Side-chain changes in a minibinder for a bacterial thioesterase domain-containing protein

The target was a bacterial thioesterase domain-containing protein.

Target sequence: MMSLEDIIAEYLKHPMHHNLNMNVELGKNSATITMTIHDSVINLVGILHGAIYFKLIDDACFFAALSARESSFVATSNMTIHYLKPASKGVLIAHAKMITKQGRKYLCECEIKDEEGTIYTYGSGSFIEPKKSYDYQARFKQEPI

Starting minibinder sequence: DLFFFKFLFFFLLLFGDLELARKYGFTVEIEGDDDDDDEAAFDFFGPGTTVTLNISEERVDKLFDEFQ

Predicted starting complex, target first:
């Protein structure tokens, strides 16, 4: 079973994050992801692609849920995202909190701010621990015991 | 791969494929304050836009089994 720290390491080196200077910090029932906006994530009108805000919120909530150390994987079941301000440059800070766990369901929220404290996006949602354990990719290479 | 299933919503939004999302059992609602038509530019959600994605727990478990 991969540790949460191993999962973060795999996340940070993922090719999707090239040039974004990604970082993940865990707290108690919380996680903070920082991302530097690069031209690769800018849309045709010169602002951050709308899907990237979702990605940051979803990823931060994922790690916030896992920070409780009761699950090794959760899947998004519901997410509501409020788009408040377009971003075009600089560092975005996604801070997520895991509010509560009810059975297999984690309730999380996240806000995206810049270094000056301006809020860009807010989201909240529920994340479900699947009934079967997640078999991280490294396990597919191992023989059954 | 490790992140494909986790990133499913992200990829659906990035590629703007709402019919594929509904095929997997997702509902997607996009609401805004502006005069734009129902087809939001998937690469731009302007100020005042709210996006809601939903999939049932049963459907999550089914998809998870299929991707393992």
């Amino acid at each position: 079973m991969m540790s949460l720290e191993d999962i973060i390491a795999e996340y940070l080196k993922h090719p999707m994050h090239h040039n974004l200077n990604m970082n993940v910090e865990l707290g108690k029932n919380s996680a903070t992801i920082t991302m530097t906006i690069h031209d690769s994530v800018i849309n045709l009108v010169g602002i951050l692609h709308g899907a990237i805000y979702f990605k940051l919120i979803d990823d931060a909530c994922f790690f916030a849920a896992l920070s409780a150390r009761e699950s090794s994987f959760v899947a998004t079941s519901n997410m509501t995202i409020h788009y408040l301000k377009p971003a075009s440059k600089g560092v975005l800070i996604a801070h997520a909190k895991m509010i509560t766990k009810q059975g297999r369901k984690y309730l999380c929220e996240c806000e995206i701010k810049d270094e000056e404290g301006t809020i860009y996006t807010y989201g909240s949602g529920s994340f479900i621990e699947p009934k079967k354990s997640y078999d991280y990719q490294a396990r597919f290479k191992q023989e059954p015991i | 791969d490790l992140f494909f299933f986790k990133f499913l919503f992200f990829f659906l939004l990035l590629f703007g494929d709402l019919e594929l999302a509904r095929k997997y059992g997702f509902t997607v609602e996009i609401e805004g304050d502006d005069d734009d038509d129902d087809e939001a530019a998937f690469d731009f959600f302007g100020p005042g836009t709210t996006v809601t994605l939903n999939i049932s727990e049963e459907r999550v478990d089914k998809l998870f089994d299929e991707f393992q």

All structures and binding outcomes described here were computed, and none was measured.

The first design, Phe64→Asp in the binder's third helix, was expected to reduce affinity sharply relative to the starting sequence. The phenylalanine had rested against target Phe73, Pro130 and Lys132 through Tyr134. Aspartate kept only Pro130 and added a salt bridge to target Arg139, apparently poor compensation for the lost aromatic surface. The starting sequence remained the incumbent.

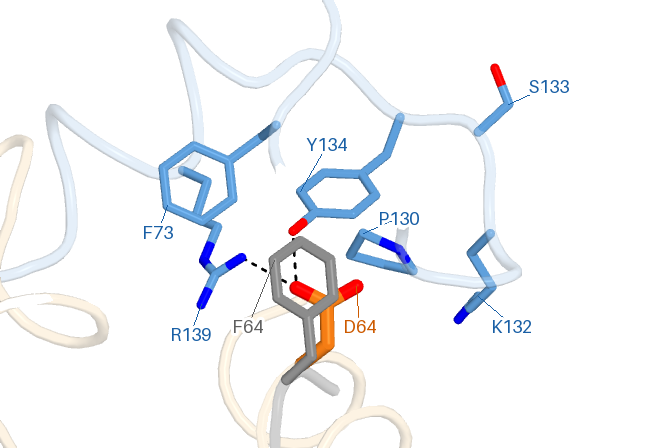
Phe64→Asp near target Phe73, Pro130 and Arg139, with the old side chain gray, the new one orange and target residues blue. Throughout, dashed lines are the polar contacts of just the one model drawn; the text goes by what most predictions agree on, which may be fewer bonds.

Phe10→Ile, Asp43→Pro and Glu57→Thr were together predicted to weaken binding. In the binder's first helix, Phe10 had reached target Met16, Ala51, Ile52, Phe54 and Lys55, whereas isoleucine met Phe54, Lys55 and Asp58. Proline, which has no backbone NH, lost the loop's hydrogen bond to target Asn43, and threonine gave up salt bridges to target Arg104 and Lys105. No single loss could be blamed.

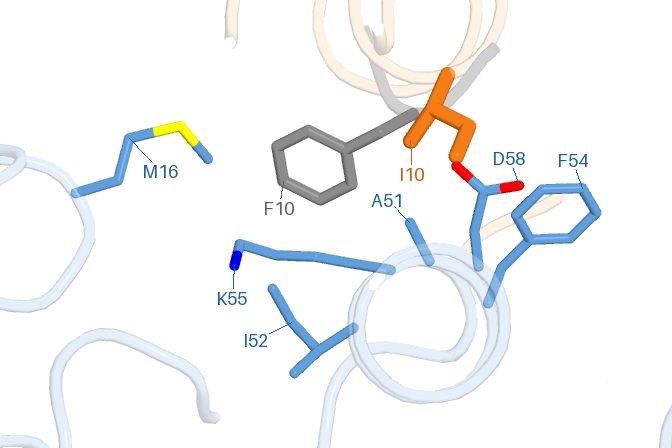
Phe10→Ile beside target Met16, Ala51, Ile52, Phe54 and Lys55.

The calculation disfavored Lys6→Ile, Leu13→Val and Phe42→Tyr as a set. Binder Lys6 had paired its charge with target Asp58 and Asp59 while lying against Phe62 and Phe73; isoleucine retained only Phe73. The shorter valine no longer reached target Phe54, position 42 was peripheral with either ring, and the binder shifted on the target.

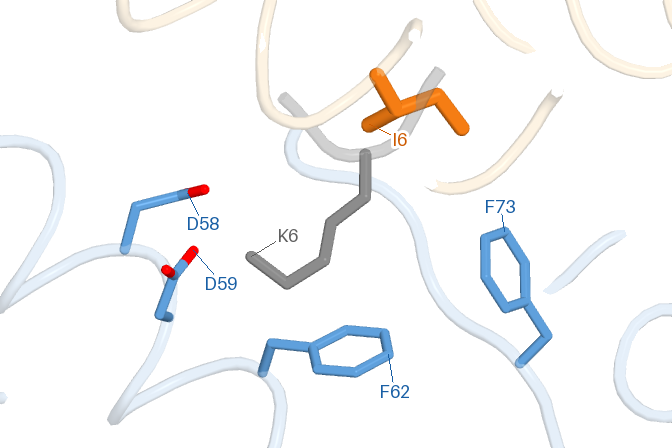
Lys6→Ile with target Asp58, Asp59, Phe62 and Phe73.

On its own, Phe64→Lys was expected to hurt. Lysine touched target Pro130 and Tyr134 but not Phe73. Its milder penalty than aspartate's suggested that a long aliphatic stem could partly stand in for the ring.

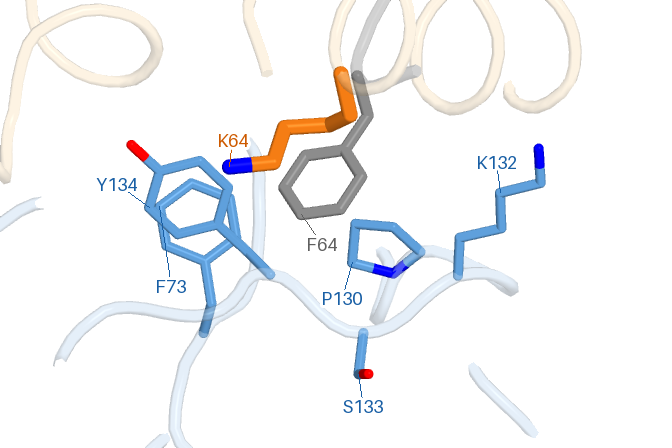
Phe64→Lys with target Phe73, Pro130 and Tyr134.

Combining Lys6→Ser, Asp43→Leu and Leu53→Phe was computed to be unfavorable. Serine offered a hydrogen bond to target Asp58 in place of the salt bridges, leucine lost hold of target Asn43, His49 and Gly50, and the binder moved. Phe53, in the binder's second strand, preserved leucine's contact with target Phe54 and its backbone pairing with Met79.

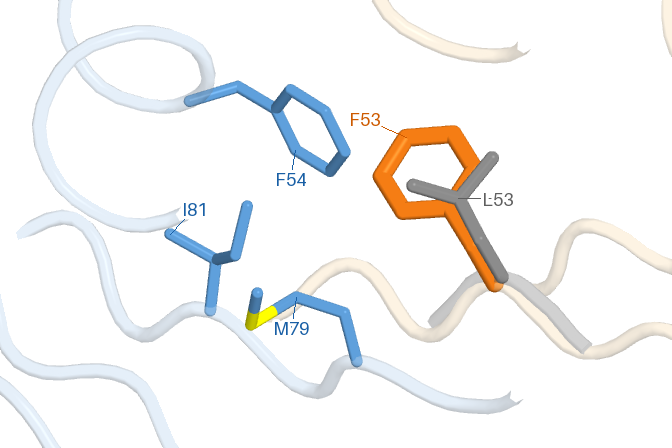
Leu53→Phe near target Phe54, Met79 and Ile81.

Lys6→Ser alone was predicted to weaken binding. Serine hydrogen-bonded to target Asp58 and Asp59, but it lacked the charge to complement them and the length to reach Phe62 and Phe73. Polarity by itself seemed insufficient here.

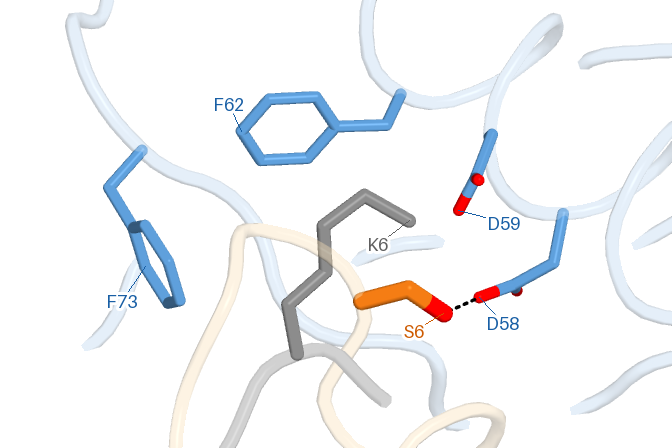
Lys6→Ser with target Asp58, Asp59, Phe62 and Phe73.

A design with Phe45→Leu, Ile55→Glu and Glu57→Tyr was strongly disfavored by the calculation. Previously, binder Phe45 had covered target Gly50 and Tyr83, Ile55 had paired with Ser77, and Glu57 had faced Arg104 and Lys105. The mutant could not be placed reliably on the target, so its contacts offered no explanation.

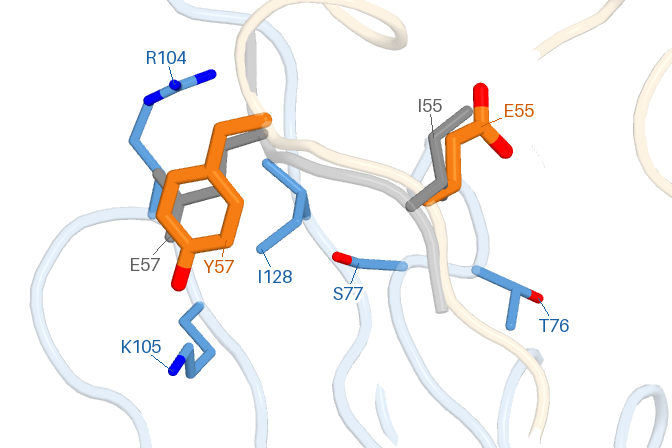
Glu57→Tyr and Ile55→Glu with target Ser77, Arg104 and Lys105.

Leu2→Tyr, Phe3→Gln and Phe9→Val, all in the first helix, were expected to reduce affinity. The binder settled differently, with position 2 leaving target Glu10, Tyr134 and Tyr136, and position 3 leaving Glu10 and Tyr11. Valine only grazed target Phe54, where Phe9 had touched both Phe54 and Thr76. Jointly, the mutations appeared to loosen this helix's grip.

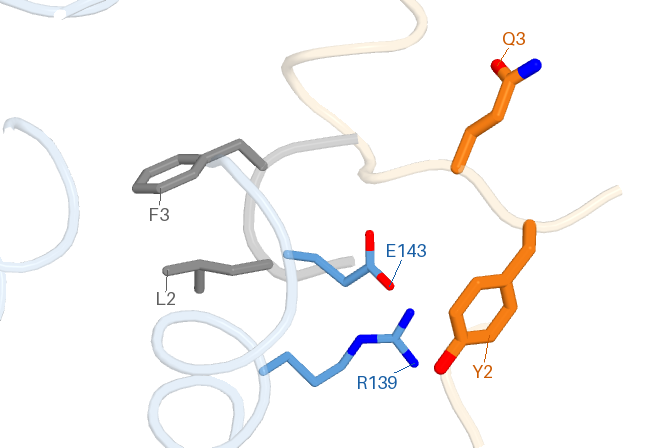
Leu2→Tyr and Phe3→Gln near target Arg139 and Glu143, with the old binder superimposed on the new pose.

Phe9→Tyr, Asp61→Glu and Asp65→Glu left predicted binding about the same, and the incumbent stayed. Tyrosine preserved the ring contacts with target Phe54 and Thr76, while Glu61 kept the salt bridge to target Arg104 and the hydrogen bond to the Lys131 backbone. Position 65 lost its salt bridge to target Lys132 at no evident net cost.

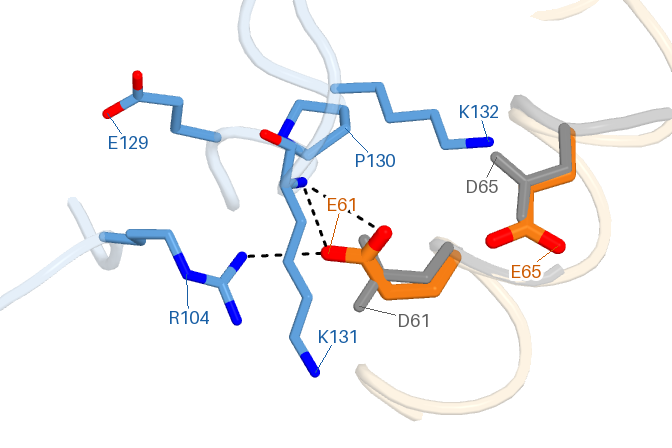
Asp61→Glu and Asp65→Glu beside target Arg104, Lys131 and Lys132.

Together, Lys6→Met, Asn54→Thr and Asp61→Tyr were expected to hurt. Methionine reproduced lysine's packing on target Phe62 and Phe73, but not its salt bridges. Threonine gained a hydrogen bond to target Asn78, and tyrosine lay along target Ile128, Pro130 and Lys131 while surrendering the charge pairing with Arg104. The added contacts may not have repaid the lost electrostatics.

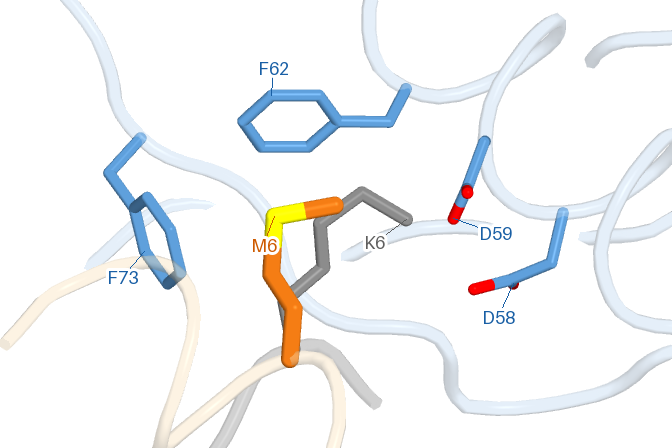
Lys6→Met with target Asp58, Asp59, Phe62 and Phe73.

The charge reversal Glu57→Arg was computed to be roughly neutral and was not kept. Arginine still touched target Ile128, but placed positive charge near Arg104 and Lys105, the glutamate's former partners. Those salt bridges therefore seemed to contribute little, perhaps because water screened them.

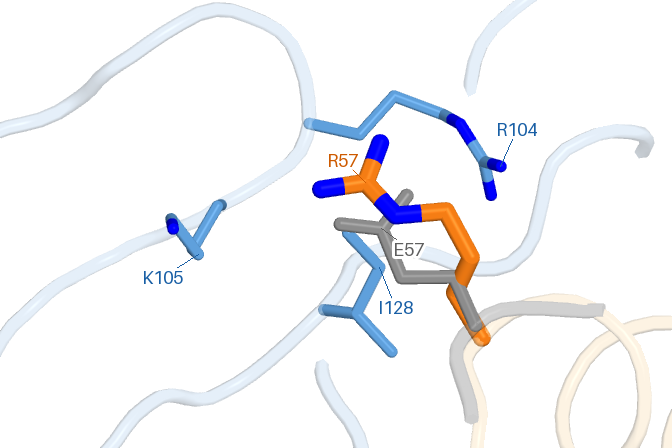
Glu57→Arg with target Arg104, Lys105 and Ile128.

Phe9→Pro was predicted to strengthen binding, and this design became the incumbent. Proline kept contact with target Phe54 but left Thr76, while binder Leu53 lost its contacts with target Phe54 and Asn78. These losses did not explain the gain. Proline usually disrupts helices, so altered backbone geometry was one possible cause.

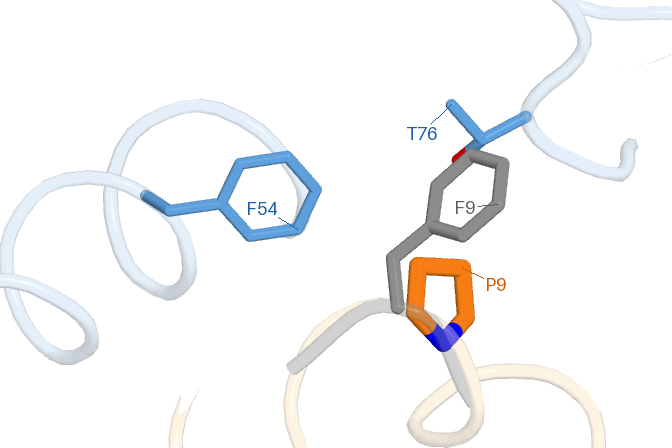
Phe9→Pro near target Phe54 and Thr76.

Against this new incumbent, Pro9→Leu was computed to be unfavorable. Leucine also touched target Phe54, and binder Leu53 regained its contacts. The advantage thus seemed tied to proline's shape or rigidity rather than to hydrophobic contact alone, and Pro9 stayed.

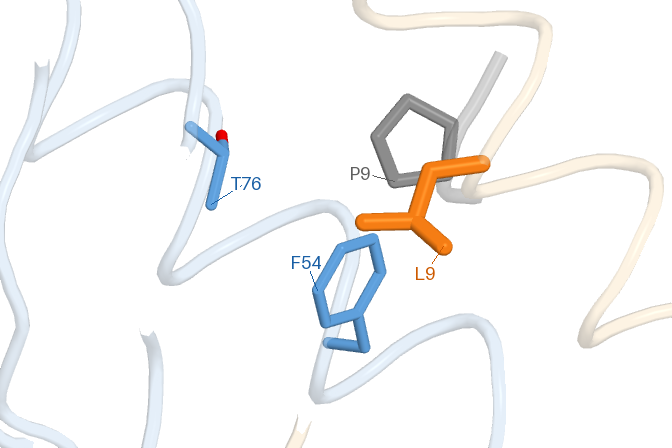
Pro9→Leu near target Phe54 and Thr76.

Lys6→Arg was expected to leave affinity essentially unchanged. Arginine maintained the salt bridges to target Asp58 and Asp59 and the packing on Phe62 and Phe73, adding hydrogen bonds to Thr76 and the Asp58 backbone. Either long, positive side chain appeared adequate, and the incumbent kept lysine.

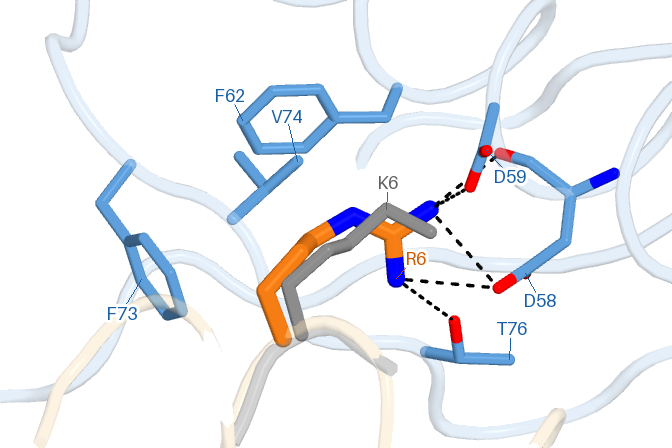
Lys6→Arg with target Asp58, Asp59, Phe62, Phe73 and Thr76.

The single mutation Phe10→Val was disfavored by the calculation. Valine held target Phe54 and Lys55 but fell short of Met16, Ala51 and Ile52. This isolated the value of the phenylalanine, which probably filled a hydrophobic space too large for a small branched residue.

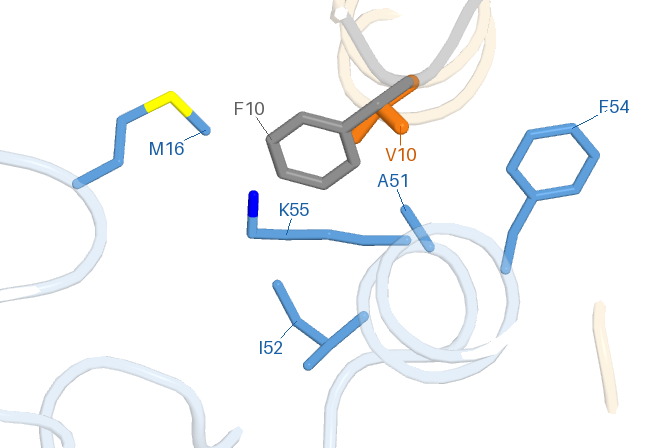
Phe10→Val beside target Met16, Ala51, Ile52, Phe54 and Lys55.

Leu2→Glu, Phe3→His and Phe10→Leu were predicted to weaken binding greatly. The binder shifted, and none of these positions held the target steadily, although Leu2 had already lacked a stable contact in the incumbent. Position 3 lost target Ile7, Glu10 and Tyr11, position 10 left the Met16 site, and even the unchanged binder Lys6 lost its salt bridges.

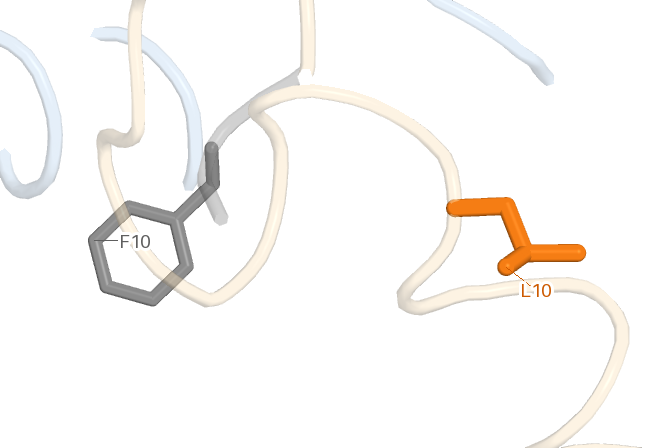
Phe10→Leu, with the old binder superimposed on the new pose and no target residue near enough to draw.

With Lys6→Arg, Phe10→Lys and Asn54→Ser, the calculation was strongly unfavorable. Neither Arg6 nor Lys10 engaged the target consistently, and binder Phe7 and Phe11 left target Met16. Serine touched target Asn78 without asparagine's hydrogen bond. Since Arg6 had been tolerated alone, a charge at the largely hydrophobic site of Phe10 was the likeliest cause, though this was not isolated.

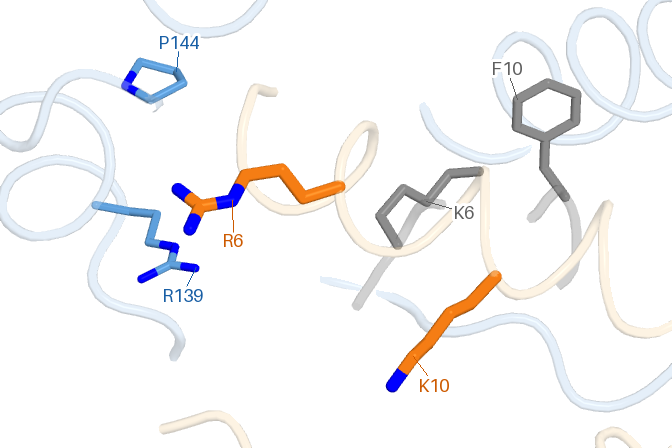
Lys6→Arg and Phe10→Lys near target Arg139 and Pro144, with the old binder superimposed on the new pose.

Phe3→Trp, Leu14→Gln and Leu53→Ile were expected to enhance affinity, and all were carried forward. Tryptophan retained target Ile7, Glu10 and Tyr11, extended to His14, and hydrogen-bonded to Glu10, as its indole NH allows. Isoleucine restored contact with target Phe54 while keeping the backbone pairing with Met79. Glutamine only brushed target His49 and Ala51, where leucine had packed. The predicted gain belonged to the combination.

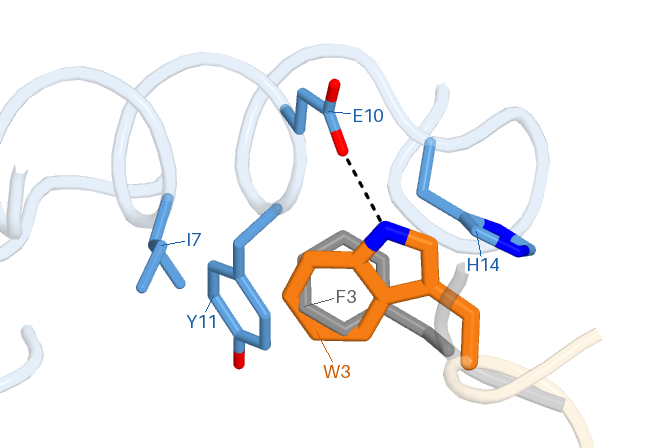
Phe3→Trp with target Ile7, Glu10, Tyr11 and His14.

That design was the best overall, carrying Phe3→Trp, Phe9→Pro, Leu14→Gln and Leu53→Ile. It had a confidently modelled interface and was predicted to bind far more strongly than the start.

Final minibinder sequence: DLWFFKFLPFFLLQFGDLELARKYGFTVEIEGDDDDDDEAAFDFFGPGTTVTINISEERVDKLFDEFQ

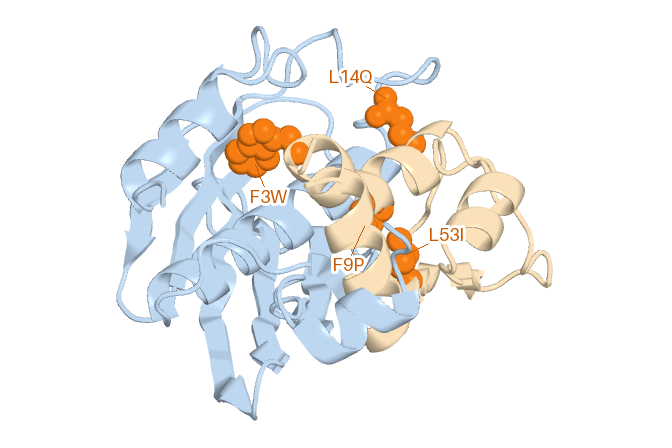
The final complex, with the target pale blue, the binder pale orange and side chains that differ from the start as orange spheres.

For this target, the predictions favored a first helix anchored by Phe10 against target Met16, Ala51, Ile52 and Phe54, and by a long, positive residue at position 6 spanning target Asp58, Asp59, Phe62 and Phe73. They also favored proline at position 9 and, within a combination, tryptophan at position 3. Binder residues 48 to 55 paired along the target strand from Ser77 to Tyr83, and the third helix fared best with Phe64 against target Phe73 and Pro130. An acid at binder position 61 consistently met target Arg104, though its value was never isolated, while position 57 tolerated either charge. The calculations argued against shrinking position 10, removing the positive charge at position 6, or replacing the ring at position 64 with a charged side chain.